# Varying a minibinder against a YCII-related protein

The target was the YCII-related domain-containing protein from Pseudonocardia.

Target sequence: MAFFTVVWKYTDDTELIDKARGPHGAHLKELIGAGSLRIAGPFEDGTGGILVLEVAGQEELKPLLDEDPYVAQGVVVDTQIYPFKPVLGALAG

Starting binder sequence: SKKEVEDLENEVAELTNKIKHRIEIIEALPKIIENTLEEARAAGEENSPATQAKVQEIQQRVLKFKAFLAAKIEAKKEAEAELEAAKKQ

Predicted complex (target, then binder):
Amino acid sequence: MAFFTVVWKYTDDTELIDKARGPHGAHLKELIGAGSLRIAGPFEDGTGGILVLEVAGQEELKPLLDEDPYVAQGVVVDTQIYPFKPVLGALAG
Amino acid sequence: SKKEVEDLENEVAELTNKIKHRIEIIEALPKIIENTLEEARAAGEENSPATQAKVQEIQQRVLKFKAFLAAKIEAKKEAEAELEAAKKQ
């Protein structure tokens, strides 16, 4: 399996974020249950968030991200994806 | 009401999008398994513990994503029935 760090920048439209937040959380809980999502959370200033995913490759990653209500409803305005190897900490293998 | 219909239409659209992408994942993972085994075979490692562990983990994800897909298909049917009822008032 491979790890990816995904960094999102959110729209400043707080009404759009509030509307999508519930469905977004439900989507993340499903990914946690499947083992695909290991860490997720918004930045403290509300400008974006980070996901750490453990997936079989880009072919699993891309549809998981596109499925997210934050992506589908336009909350996410920028996505940066970094292949990642957890060498220290709770995720280190 | 008009708002109730709009909310249900949005729910159906979201479920449709989730189903589409979940199918893409379910179709992609077996191909990754095939590719993994082909590469391991070329290296003489097809039966190695590392190769088998990776294949097994992907197989477990396929099962979980299939279960999630089935649940989303049922949720979409329910939302469509509610939408039809709301349009009749």

All structures and binding outcomes described here were predicted by computation, and none came from an experiment.

## Around the target's E60

The first variant, R61A in the binder's second helix, came out far behind the start in the prediction. R61 had formed a salt bridge with target E60, hydrogen-bonded to target S36 and the backbone of G35 and E54, and rested against M1. Alanine cannot replace that polar network, which probably explains why the variant could not be placed reliably on the target.

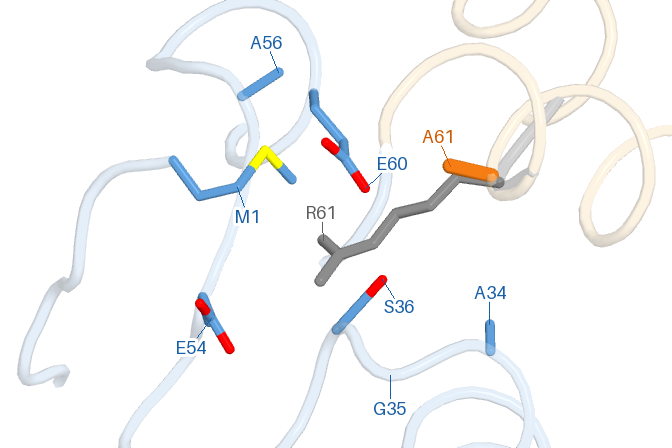
R61A laid onto the earlier pose, with the old side chain gray, the new one orange, and target residues including G35, S36, E54 and E60 blue. Dashes in these pictures mark polar contacts in a single prediction; only those that persist from model to model count as bonds in the text.

L29V, in the first helix, was computed to be highly unfavorable. L29 had lain against target E60, and with valine no convincing binding mode emerged. The shorter side chain may have lacked reach, and its branching near the backbone suits a helix less well. The start remained the working design.

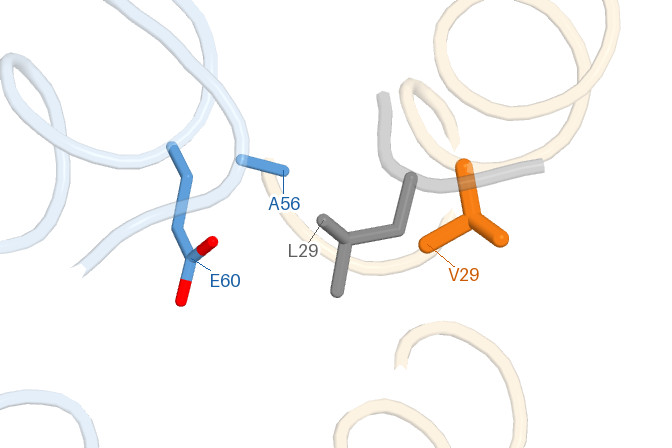
L29V laid onto the earlier pose, beside target A56 and E60.

## The acidic patches

K18Q/H21N, also in the first helix, was expected to be a weaker binder and was dropped. Binder K18 had made a salt bridge with target E67 and a hydrogen bond with H27, whereas glutamine only grazed E67. Binder H21 had covered target P63, D66 and E67, of which asparagine kept just P63. Either loss could have contributed.

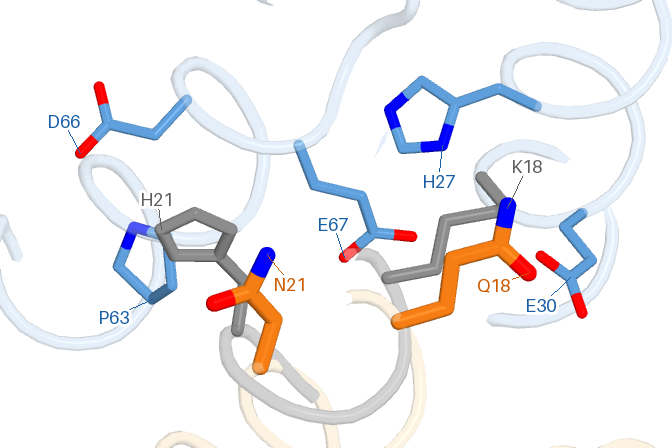
K18Q/H21N with target H27, E30, P63, D66 and E67.

In the second helix, K72Y came out behind the working design in the prediction. Tyrosine traded the lysine's salt bridge with target E30 for a hydrogen bond and packing against the same residue. Binder K18 also lost its hold on target H27 and E67, so the cost may have extended beyond the mutated site.

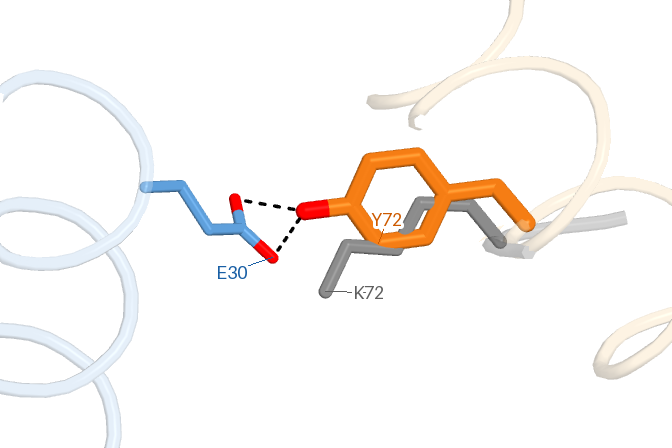
K72Y beside target E30.

K72H was computed to be roughly neutral and was not kept. Histidine hydrogen-bonded to target E30, while binder K18 lost its salt bridge to target E67 and binder E14 gained contact with target P23. A salt bridge from position 72 thus seemed dispensable, given a compact polar substitute.

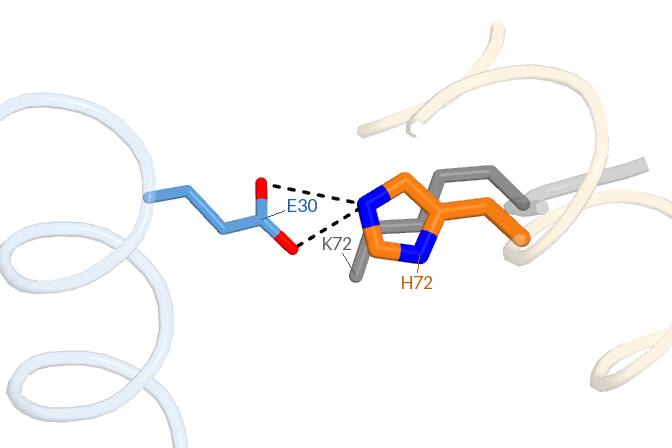
K72H beside target E30.

E57A, in the second helix, left predicted binding about the same. It removed a negative charge close to target E54, but gave up most of the contact with target M1. Relief of repulsion and loss of packing may have cancelled, and the binder kept E57.

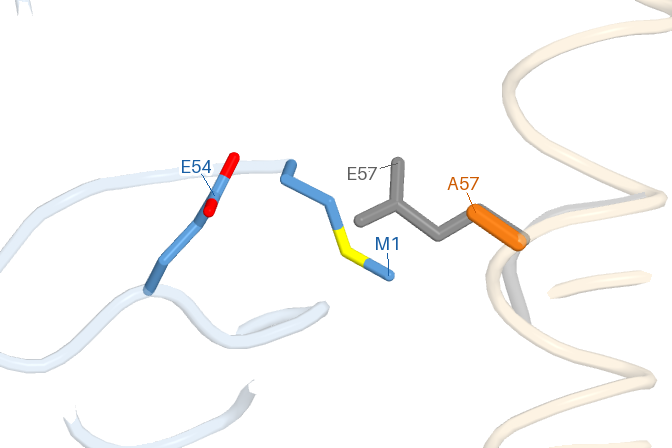
E57A with target M1 and E54.

## The proline patch

E14L, in the first helix, came out far ahead in the prediction and became the working design. Glutamate had only brushed target P23, P69 and Q73, while leucine settled against them. Proline rings offer nonpolar surface, which a leucine can probably cover more readily than a charged group that prefers water. Binder N10 also gained a hydrogen bond to target Q73, and binder R22 made further contact with target E67.

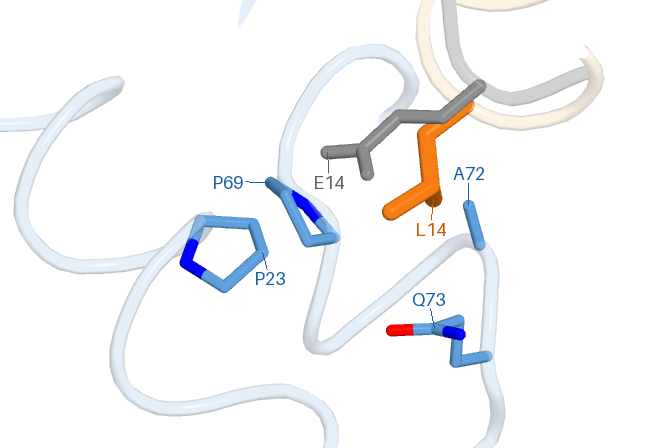
E14L with target P23, P69, A72 and Q73.

## Along the target helix from E59 to L64

The first-helix pair I25A/N35R was computed to be favorable, and both mutations joined E14L in the working design. Alanine still touched target P63 and L64, as isoleucine had. Binder N35 had lacked a steady partner, but arginine reached target E59 to form a salt bridge. That charge pairing is a plausible source of the gain, although neither mutation was tried alone.

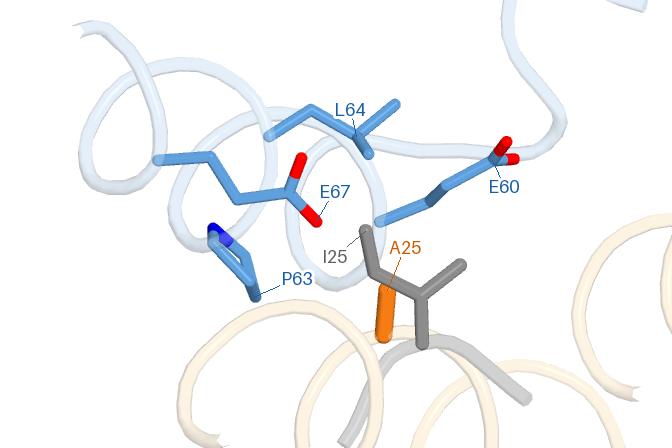
I25A with target E60, P63, L64 and E67.

With E24D/L29I in the same helix, the binder was expected to be weaker than the working design. Position 24 still met target P63 and position 29 still met target E60, so their contacts explained little, though binder A25 lost touch with target P63. Isoleucine branches near the backbone, like the valine tried earlier, but its effect could not be separated from that of E24D.

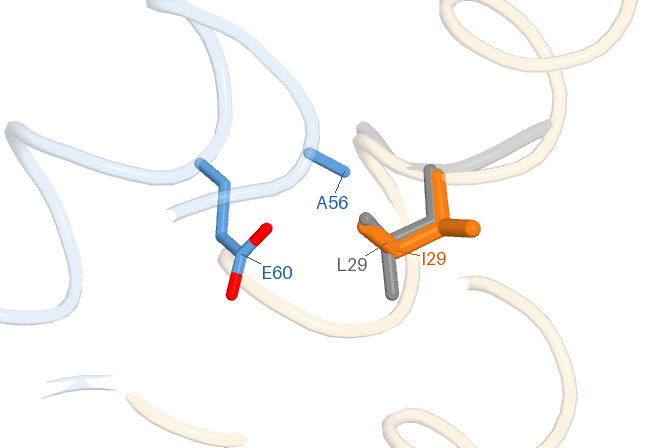
L29I beside target A56 and E60.

F65R, in the second helix, fell far behind in the prediction. The phenyl ring had rested on target E60 and L64. Arginine formed a salt bridge with target E60 and a hydrogen bond with S36, but the binder shifted, and its L14 left target P23 and P69. The new polar bonds apparently did not repay the lost packing.

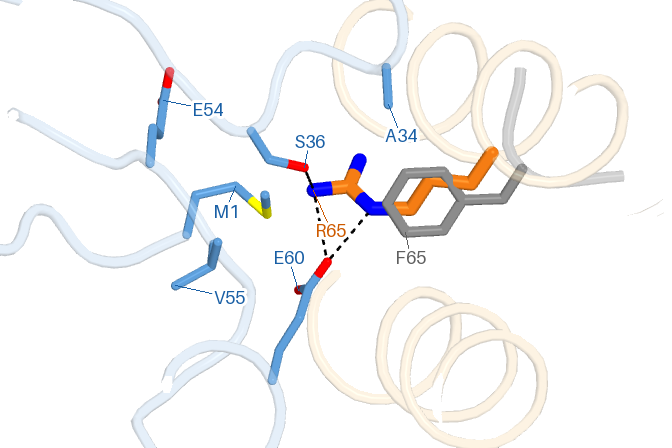
F65R with the old binder laid onto the new pose, near target residues including S36, E54 and E60.

## Between the target's E30 and E67

K18M was expected to give a stronger binder and was carried forward. In the working design, lysine had bridged to target E30 and E67 and hydrogen-bonded to H27. Methionine instead lay against target E67 and P69, while binder R22 picked up a salt bridge to target E30 and binder K72 lost its own. Extending the nonpolar cover toward the prolines may have been worth more than the charge; the earlier glutamine had offered no such packing.

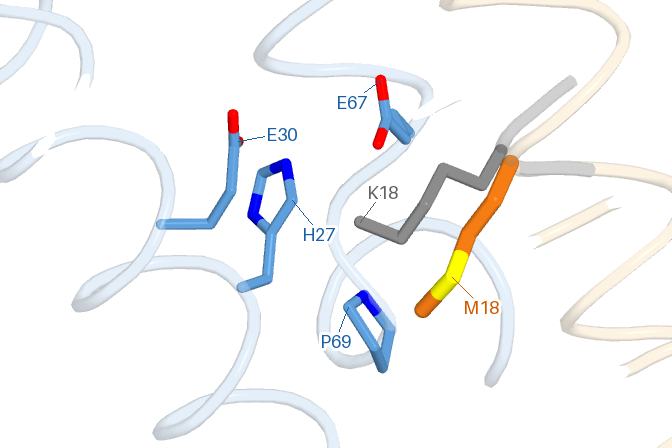
K18M with target H27, E30, E67 and P69.

One helical turn along, R22I was computed to be strongly unfavorable. Arginine had paired with target E30 and E67 and leaned on L64. Isoleucine met only target P63, in a displaced pose that pulled binder L14 off the proline patch. This suggested that the arginine helped hold the helix in register.

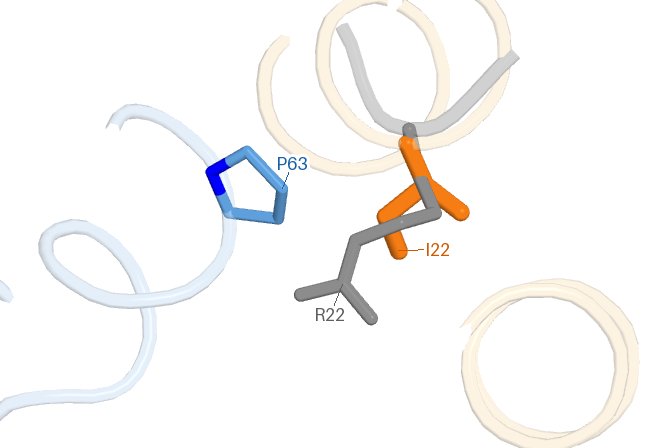
R22I near target P63, with the old binder laid onto the new pose.

R22M/L29F came out far behind the working design in the prediction. It removed the charge that had paired with target E30 and E67 and put a bulky ring at the position facing target E60. No dependable pose was found, and the loss could not be assigned to either mutation.

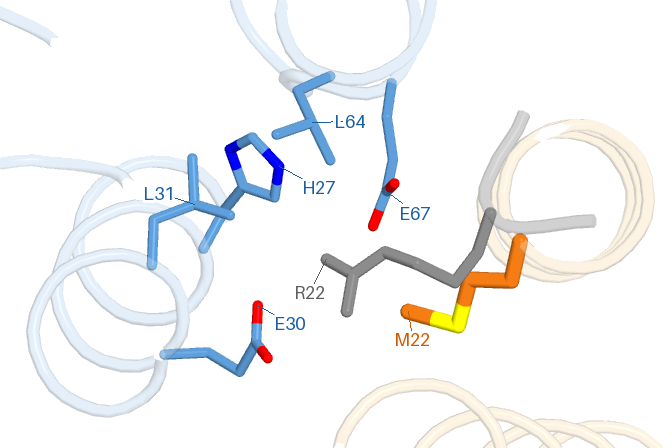
R22M laid onto the earlier pose, among target H27, E30, L31, L64 and E67.

R22S was expected to be a much weaker binder. Serine made only glancing contact with target P63 and replaced neither salt bridge. The binder again moved, taking its L14 away from target P23, P69 and Q73. Polarity without length or charge seemed insufficient here.

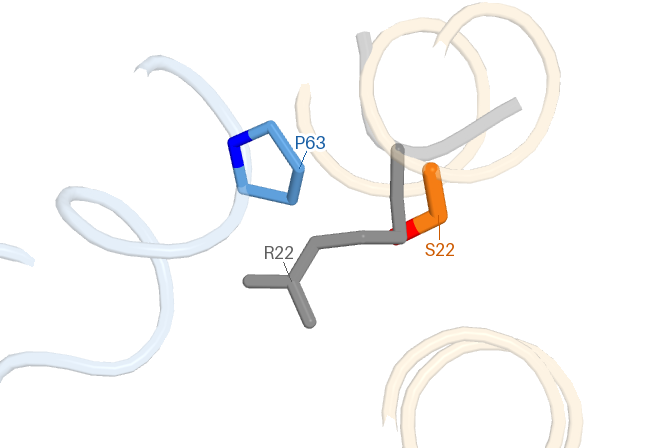
R22S near target P63, with the old binder laid onto the new pose.

On the second helix, F68M came out ahead in the prediction and entered the working design. Both side chains lay against target E30, but with methionine, binder K72 regained its salt bridge to that residue and binder R61 added a hydrogen bond to the backbone of target A34. A flexible chain may have let these polar groups settle better than the rigid ring had.

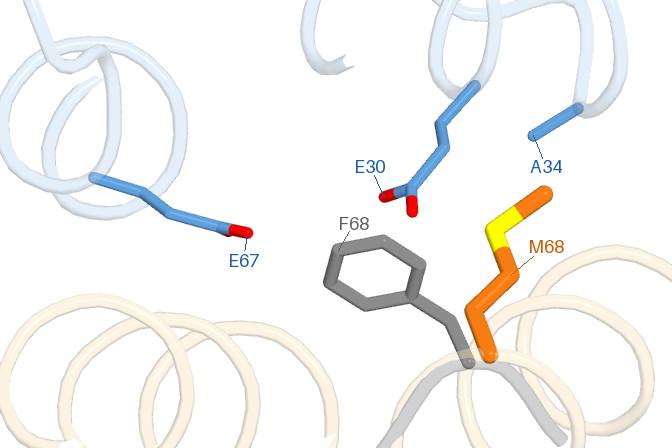
F68M with target E30, A34 and E67.

## Polar side chains of the binder's first helix

H21Q made no appreciable difference to predicted binding and was not adopted. Glutamine covered target P63, D66 and E67 just as histidine had. Since the shorter asparagine had kept only P63, reach may have mattered more here than the ring.

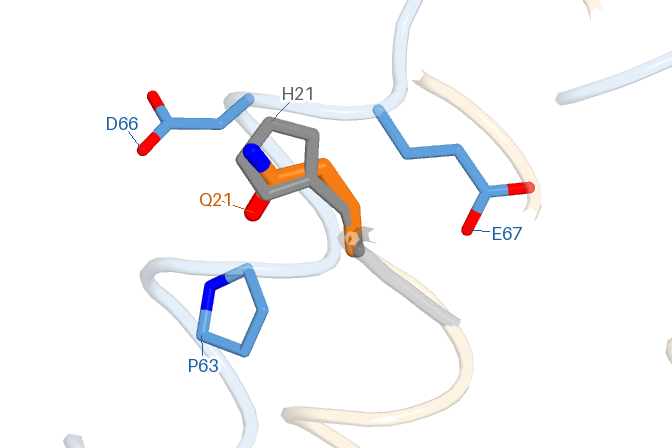
H21Q with target P63, D66 and E67.

The prediction put N10Q about level with the working design, which kept N10. The hydrogen bond to target Q73 disappeared and glutamine found no lasting partner, suggesting that this peripheral bond contributed little.

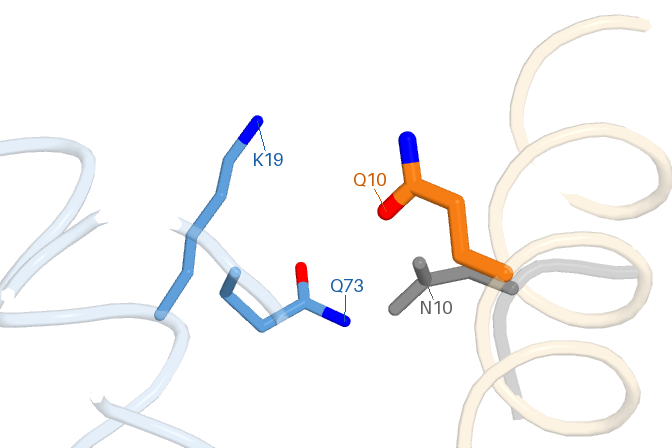
N10Q with target K19 and Q73.

R22M on its own was computed to be highly unfavorable. Methionine only skimmed target P63 and E67, and the salt bridges to target E30 and E67 were gone. Binder A25, I58 and R61 lost contacts too. Even a long side chain could not stand in for arginine, which pointed to a need for its charged tip.

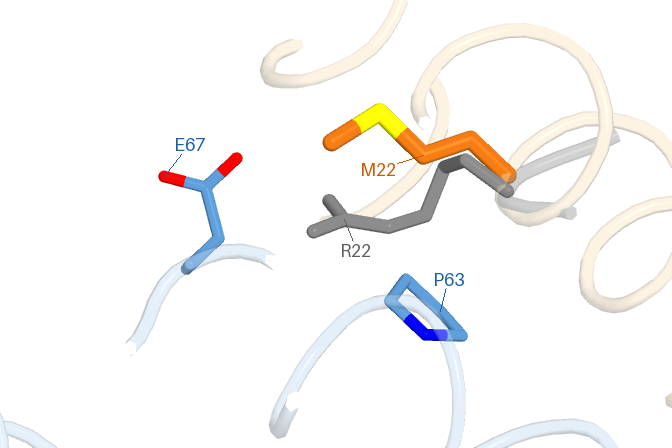
R22M near target P63 and E67, with the old binder laid onto the new pose.

## The whole interface

The best design carried E14L/K18M/I25A/N35R/F68M. It came out far ahead of the start in the prediction, with a confidently modelled interface.

Final binder sequence: SKKEVEDLENEVALLTNMIKHRIEAIEALPKIIERTLEEARAAGEENSPATQAKVQEIQQRVLKFKAMLAAKIEAKKEAEAELEAAKKQ

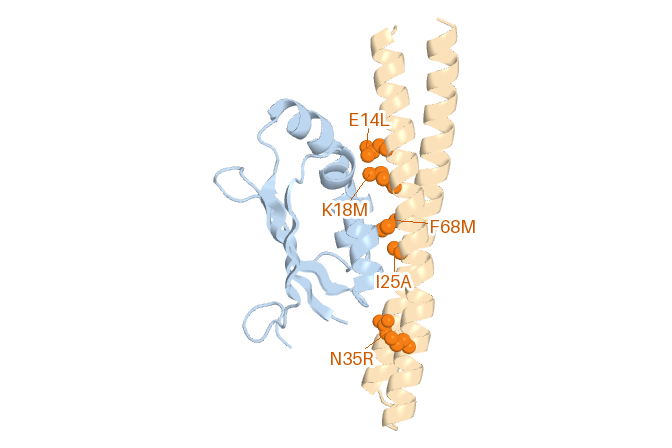
The final complex, with the target pale blue, the binder pale orange, and the side chains that differ from the start as orange spheres.

The predictions favored a binder anchored by arginines: R22 between target E30 and E67, and R61 against target E60, S36 and the nearby backbone. They preferred nonpolar side chains toward target P23 and P69, above all leucine at binder position 14, supported by methionine at 18. They also favored keeping binder L29 and F65 near target E60, and methionine over phenylalanine at 68. Alanine at binder position 25 and arginine at 35, the latter facing target E59, were favored as a pair. Binder positions 10, 21, 57 and 72 each tolerated a substitution without a computed gain.

The predictions argued most strongly against removing either anchoring arginine, shortening binder L29 to valine or replacing binder F65 with arginine, and also disfavored tyrosine at 72. Although this face of the target is acidic, positive charge was favored only at particular sites, with nonpolar packing preferred between them.